Editing a helical minibinder against an FHA domain

The target was a PNK FHA domain-containing protein from Euacanthomorphacea, and the sequence used may be just one domain of it. Its site consisted almost entirely of loops, mixing proline and leucine surfaces with charged side chains and exposed backbone.

Target sequence: MSGFDLVPVDGGDHVHLPPGKTVVGRGPFLGVSDKRVSRQHGLLENLNGQLRLKPIHLNPCFVQSSLSDDPRPLQKDSWHLLHHGDLFSLLPGRFIYEVVAVGREERTPRYSLPQMLCSPSPSNVEETNSPSSSPKQVC

Starting binder: NKKEELEKKLEKALQNFFEFNLLMFKRFIKAMKKFKKSLKKKGGGGGDDDDDDDDDDDDEVTLDDLKNFFLNFIDGRYYFLKKIKKLKKKIKKQ

Predicted starting complex, target first:
Amino acid sequence: MSGFDLVPVDGGDHVHLPPGKTVVGRGPFLGVSDKRVSRQHGLLENLNGQLRLKPIHLNPCFVQSSLSDDPRPLQKDSWHLLHHGDLFSLLPGRFIYEVVAVGREERTPRYSLPQMLCSPSPSNVEETNSPSSSPKQVC
Amino acid sequence: NKKEELEKKLEKALQNFFEFNLLMFKRFIKAMKKFKKSLKKKGGGGGDDDDDDDDDDDDEVTLDDLKNFFLNFIDGRYYFLKKIKKLKKKIKKQ
Repeated sequence: MSGFDLVPVDGGDHVHLPPGKTVVGRGPFLGVSDKRVSRQHGLLENLNGQLRLKPIHLNPCFVQSSLSDDPRPLQKDSWHLLHHGDLFSLLPGRFIYEVVAVGREERTPRYSLPQMLCSPSPSNVEETNSPSSSPKQVC
Repeated sequence: NKKEELEKKLEKALQNFFEFNLLMFKRFIKAMKKFKKSLKKKGGGGGDDDDDDDDDDDDEVTLDDLKNFFLNFIDGRYYFLKKIKKLKKKIKKQ
């Protein structure tokens, strides 16, 4: 319940944010190559399930409550709280990301999947995985 | 009451445009001061290349930084003016 994804509103890849601080800007992390976006454009911090954005460059970051609202520039070096569903952008009207809170019900990613093709393969191998379940849980 | 809603949106858009211009102008003035300071260092120094001193955001602003900032300022102004123009058109049709 403490994770966030950034979802580009124009249909690019989702970006998962780790806990702690993440620099956002031009570069492969967000897939932004426009030179008007700085490589260290803003700082996102996931602190105990709350996400905040701090613009750290001369070029501002922007927020807007919905795609139909106007973007507003944020003050440099001040933290701005972002909630699930909020939008921020790196230029007015461009590089807009929706913040999506993701739960933790599936604690462990199945990681390897769905890549694929790992067909379930082998049904034969149904090891009873749950052996034990270890402890956790009950459920 | 659609006209009243559009008029509220127009007023908000005008406020946001003014706020954008004010913030960007203040930042531009600060950036110009920093750029001027770095030109003075280079012109007076002549010796060492102190350009490495700070590329972080607090003290040094390069010419490229100013150009990118100005383009962002211009593009942002056009973004807001375009939204304002659309709203004025919609209000006229009511």

All structures and outcomes described here came from computational prediction, and none was measured in an experiment.

The 94-residue binder met the site mainly through two helices, joined by a long loop rich in glycine and aspartate. The first helix lay across the target's Pro60, Phe62 and Pro73, while the second reached its Arg36, Pro71 and Pro92. Both touched the target's Leu58 and Asp70. Each round made one edit to the binder and was judged against the current lead, initially this starting design.

The opening edit, p.Met24Leu, was predicted to be deleterious. Methionine in the first helix had rested on the target's Pro60, and leucine kept that contact and added Pro73. Across the interface, however, the binder's Asn72 lost its hold on the target's Arg36 and Asn59. The branched side chain may have seated the helices differently, trading polar contacts for a little more nonpolar surface.

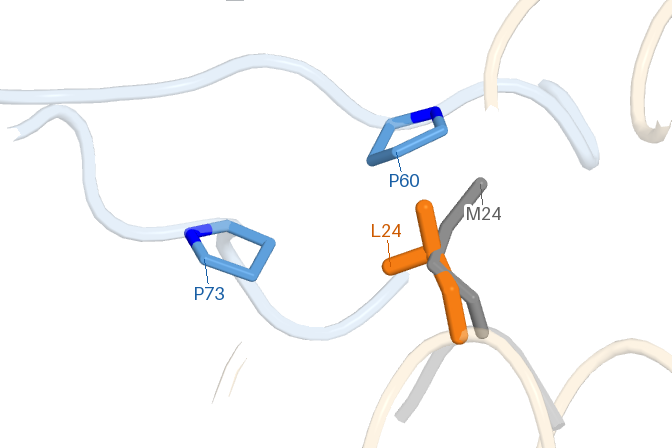
The p.Met24Leu edit by target Pro60 and Pro73, with the old side chain gray, the new one orange and target residues blue. Dashes in these pictures mark polar contacts in a single prediction; the text counts only contacts that most of the models share.

In round two, p.Asp54Ser was predicted to be neutral. Neither residue made a lasting target contact from this spot in the connecting loop, so the lead stayed as it was.

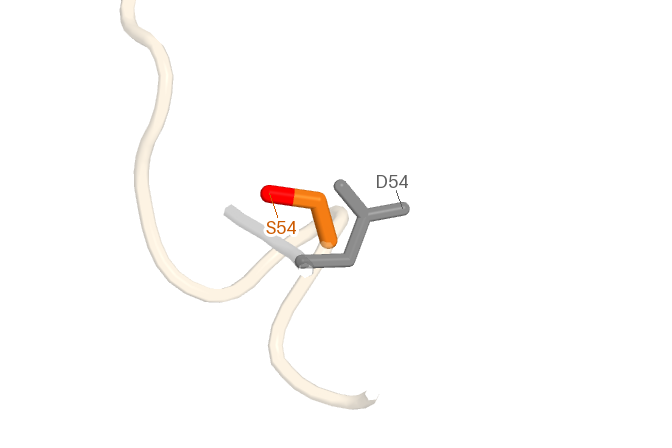
The p.Asp54Ser edit, with no target residue near enough to draw.

Round three tried p.Phe69Glu, which was predicted to be strongly deleterious. The phenylalanine, in the second helix, had lain against the target's Leu58, and with glutamate the complex could no longer be modelled reliably. A carboxylate is costly to strip of water and was probably a poor partner for leucine.

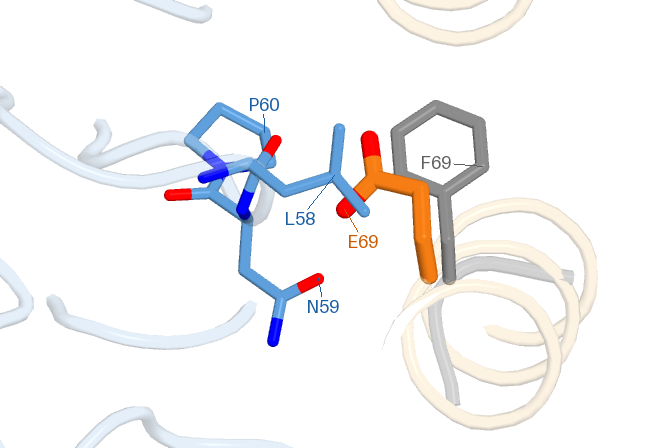
The p.Phe69Glu edit beside target Leu58, Asn59 and Pro60.

At the same position, p.Phe69Trp was also predicted to be strongly deleterious. Again no dependable binding arrangement emerged. Aromatic character was evidently not enough, and the larger indole may not have fitted where the phenyl ring met the target's Leu58.

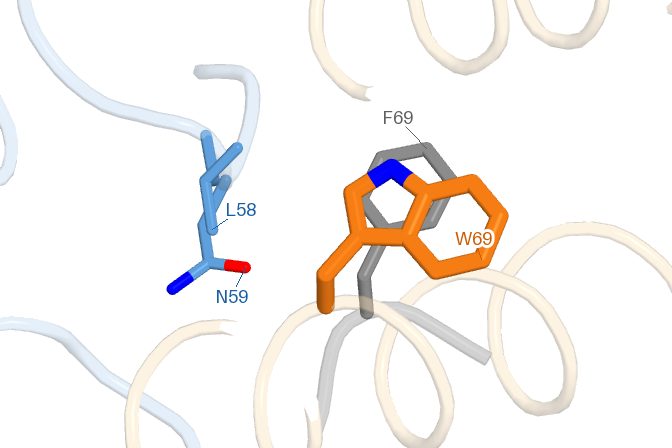
The p.Phe69Trp edit beside target Leu58 and Asn59.

Round five made p.Tyr79Trp, and the prediction was deleterious. Tyrosine in the second helix had spanned the target's Pro71, Pro92 and Gly93, whereas tryptophan gave up Pro92 for Asp70. The binder's Phe80 also left target Pro71, although its Phe20 gained target Pro73. Proline rings pair well with aromatic faces, but the bulkier ring seemed unable to serve both Pro71 and Pro92.

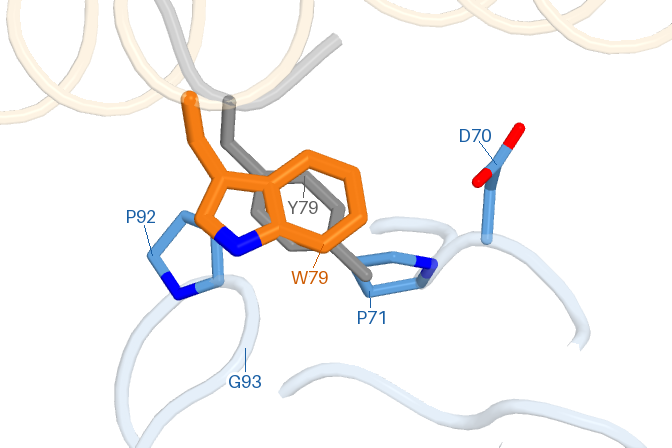
The p.Tyr79Trp edit among target Asp70, Pro71, Pro92 and Gly93.

The charge reversal p.Asp75Arg was predicted to be strongly deleterious. The aspartate, also in the second helix, had formed a salt bridge with the target's Arg36, and with arginine the binder could not be placed with any certainty. The edit removed an attraction and presumably added repulsion.

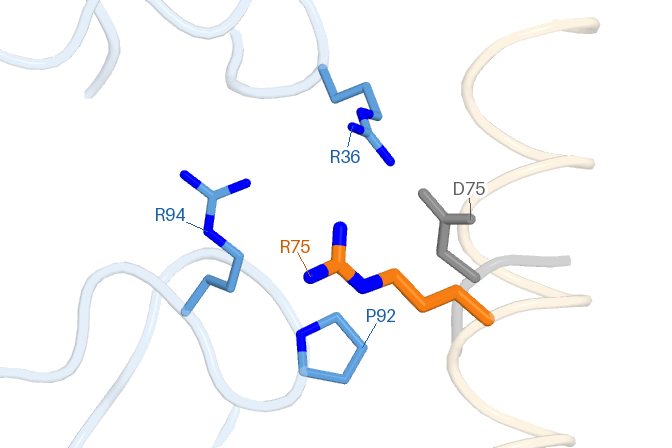
The p.Asp75Arg edit near target Arg36, Pro92 and Arg94.

In round seven, p.Phe69Leu was predicted to be deleterious. Leucine preserved the contact with the target's Leu58 and added Asn59, so the contacts alone did not explain the loss. It cost less than glutamate or tryptophan, suggesting that the position needed a hydrophobic group of about phenylalanine's size and shape.

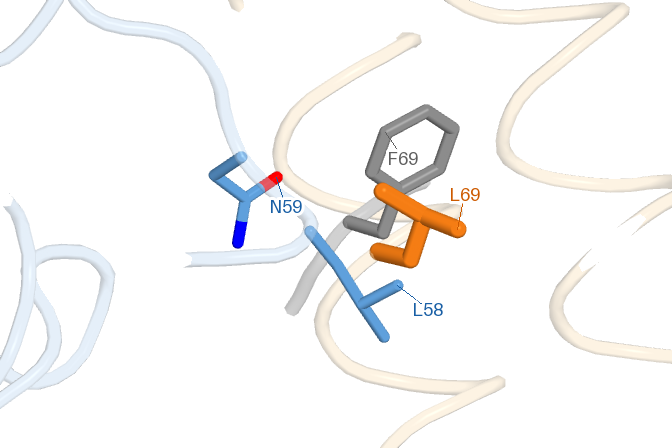
The p.Phe69Leu edit beside target Leu58 and Asn59.

Round eight brought p.Arg27Gln, predicted to be strongly beneficial. From the first helix, arginine had hydrogen-bonded to the backbone of the target's Leu58 and Leu74 and leaned on Pro60. Glutamine kept only the Leu58 bond and settled against target Lys76. The binder's Leu23 gained target Gln75 and its Asn68 gained target Arg36, while its Phe80 left target Asp70. A neutral amide could plausibly satisfy the backbone without bringing positive charge near Lys76. This design became the current lead.

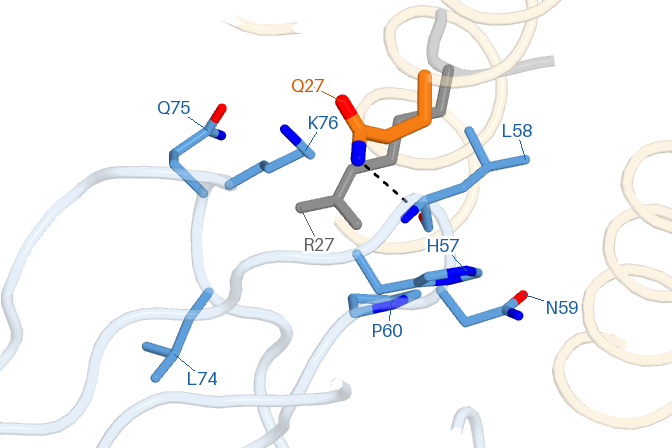
The p.Arg27Gln edit among target Leu58, Pro60, Leu74, Gln75 and Lys76.

On that background, p.Phe80Val was predicted to be strongly deleterious. The ring had touched the target's Pro71, and valine left no trustworthy model of the complex. Valine is smaller and less comfortable in a helix, so the edit may have disturbed the binder's own structure as well as the interface.

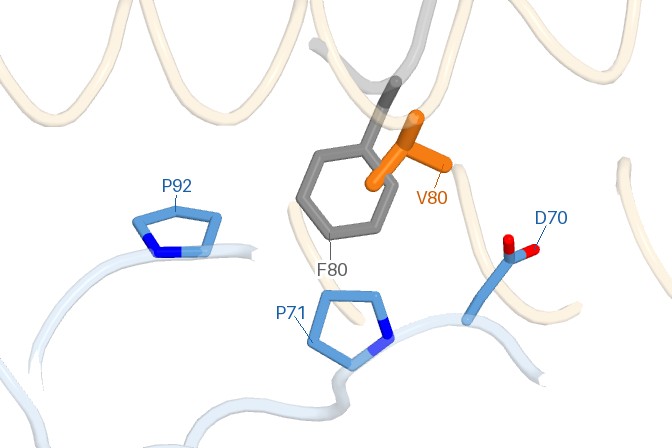
The p.Phe80Val edit near target Asp70, Pro71 and Pro92.

For p.Asp75Ala, in round ten, the prediction was strongly deleterious. The salt bridge to the target's Arg36 vanished, and alanine only grazed Pro92. The binder's Asn72 lost its packing with target Arg36 and its bond to Asn59, moving against Leu91, while binder Lys83 picked up the backbone of target Ser68. Since alanine adds no repulsion, both edits at position 75 pointed to a need for the acidic group itself.

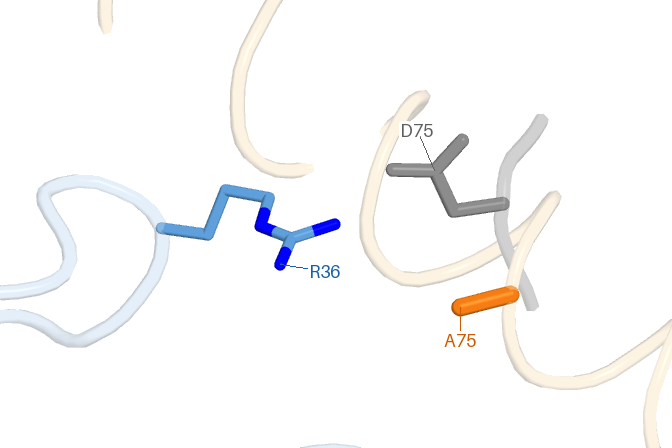
The p.Asp75Ala edit opposite target Arg36.

Round eleven's p.Ala13Leu was predicted to be beneficial. Alanine in the first helix had hardly reached the target's Asp70, but leucine rested against it. About a turn along, the binder's Asn16 gained hydrogen bonds to the backbone of target Asp70 and Pro71. The added bulk may have steadied the helix on this loop, outweighing the packing lost between binder Phe80 and target Pro71, and between binder Lys83 and target Asp70. The current lead now carried both Gln27 and Leu13.

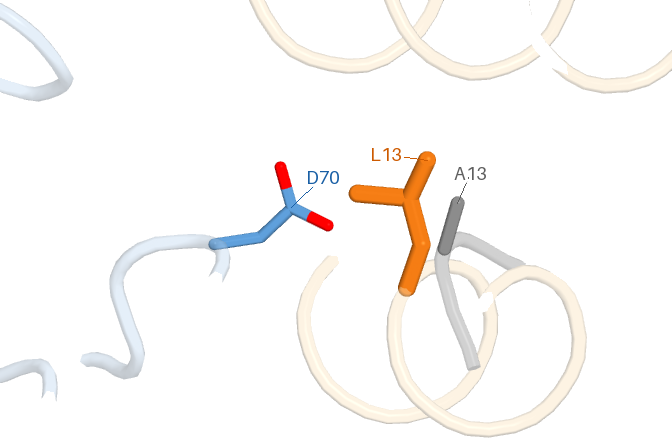
The p.Ala13Leu edit beside target Asp70.

Next came p.Tyr79Met, predicted to be strongly deleterious. Methionine still touched the target's Pro71 and Pro92 but missed Gly93, and the binder's Asn16 lost its backbone bonds and its contact with target Arg72. New contacts from binder Phe20 to target Pro92 and from binder Lys83 to the backbone of target Asp69 did not compensate. A flexible chain was probably a poor substitute for a flat ring.

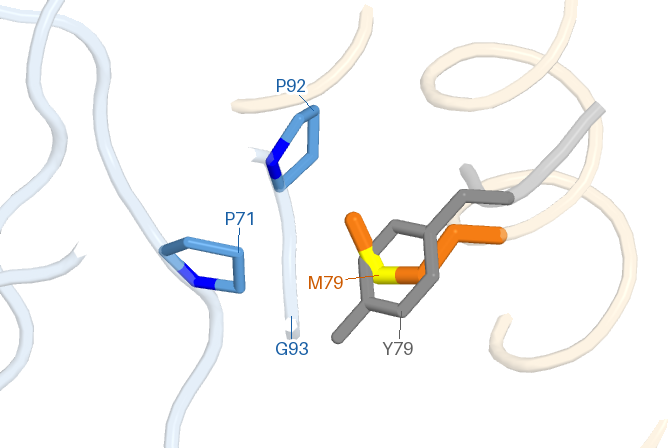
The p.Tyr79Met edit by target Pro71, Pro92 and Gly93.

In round thirteen, p.Tyr79Gln was likewise predicted to be strongly deleterious. Glutamine exchanged tyrosine's packing for a hydrogen bond to the backbone of target Pro92, and the binder shifted on the site. Its Asn16 traded its backbone bonds for the side chain of target Asp70, its Phe20 replaced its Glu19 against target Pro73, and its Gln27 leaned on target Leu58. Together, the edits at position 79 suggested that a ring of tyrosine's size helped set the binder's register.

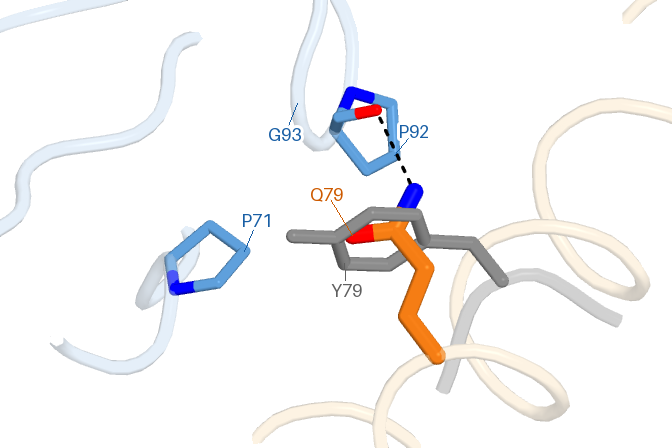
The p.Tyr79Gln edit by target Pro71, Pro92 and Gly93.

Repeated on the current lead, p.Asp54Ser was again predicted to be neutral and was not kept. The position remained free of steady target contacts, and the binder's Leu23 slipped off target Pro73 at no evident cost.

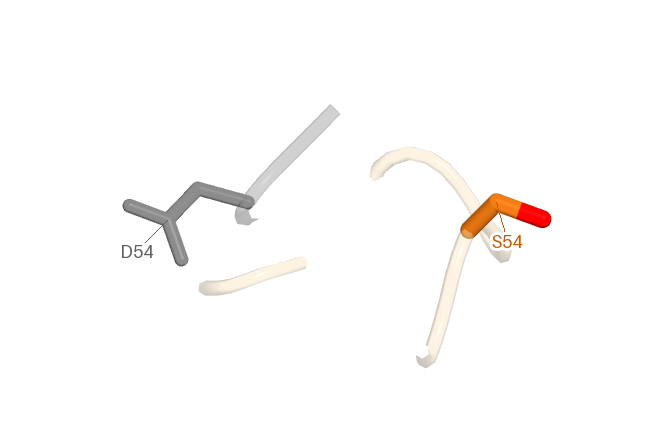
The p.Asp54Ser edit, with the old binder overlaid on the new pose and no target residue near enough to draw.

Round fifteen tested p.Asp58Pro, and the prediction was neutral. The aspartate, in the same loop, had no stable partner. Proline touched the target's Gln40 and the binder's Asp56 reached target Arg39, but such peripheral contacts from a presumably mobile loop seemed to matter little. The lead was unchanged.

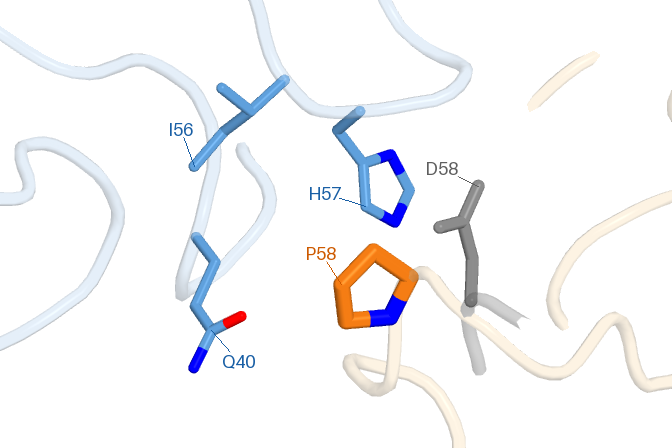
The p.Asp58Pro edit near target Gln40, Ile56 and His57, with the old binder overlaid on the new pose.

The edit p.Asn72His was predicted to be deleterious. From the second helix, asparagine had hydrogen-bonded to the target's Asn59 and to both the backbone and side chain of Arg36. Histidine retained only the backbone bond and lay against target Asn59, Pro60 and Leu91. The binder's Asn68 left target Arg36 and its Leu23 left target Pro73, though its Phe80 gained target Pro92. The compact amide, both donor and acceptor, apparently suited this polar niche better than a ring.

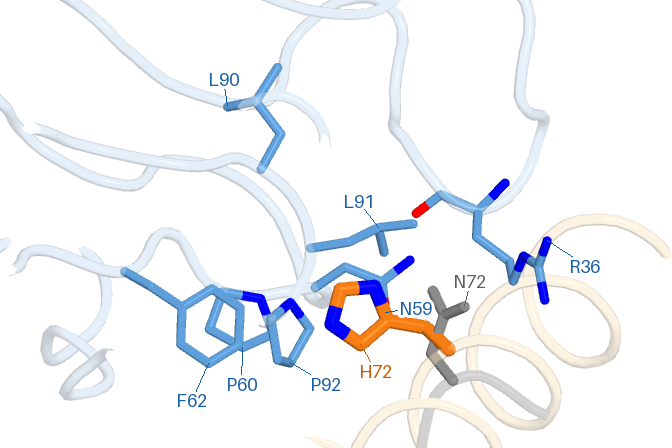
The p.Asn72His edit among target Arg36, Asn59, Pro60 and Leu91.

In round seventeen, p.Lys83Arg was predicted to be neutral and was not adopted. Either side chain formed a salt bridge from the second helix to the target's Asp70, and the binder's Phe80 regained target Pro71 without clear benefit. The two positive groups appeared interchangeable here.

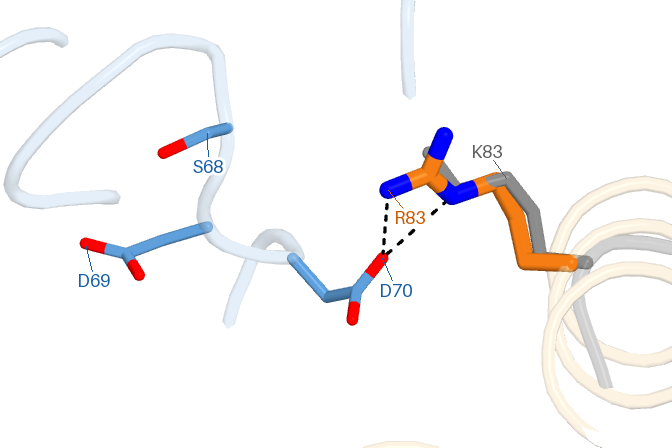
The p.Lys83Arg edit near target Ser68, Asp69 and Asp70.

The best design overall carried p.Arg27Gln and p.Ala13Leu. It was predicted to be far better than the start, and its interface was modelled with confidence.

Final binder: NKKEELEKKLEKLLQNFFEFNLLMFKQFIKAMKKFKKSLKKKGGGGGDDDDDDDDDDDDEVTLDDLKNFFLNFIDGRYYFLKKIKKLKKKIKKQ

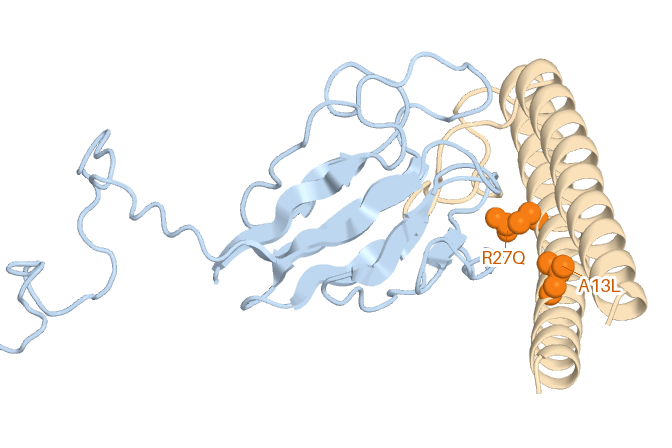
The final complex, with the target pale blue, the binder pale orange and side chains that differ from the start as orange spheres.

For this target, the predictions favored a second helix that met Arg36 with aspartate at binder position 75 and asparagine at 72, the latter also bonding to target Asn59. They favored closely fitted rings, with binder Phe69 against target Leu58, binder Tyr79 across target Pro71, Pro92 and Gly93, and binder Phe80 alongside. On the first helix, they preferred neutral glutamine at 27 near target Lys76, methionine at 24 over target Pro60, and leucine at 13 against target Asp70, with binder Asn16 bonding to the adjacent target backbone. Position 83 accepted lysine or arginine, and the loop edits at 54 and 58 made little difference. The predictions argued against arginine at 27, removing or reversing the charge at 75, putting histidine at 72, and swapping those fitted rings for larger, nonaromatic or polar side chains, even when the replacement made new contacts.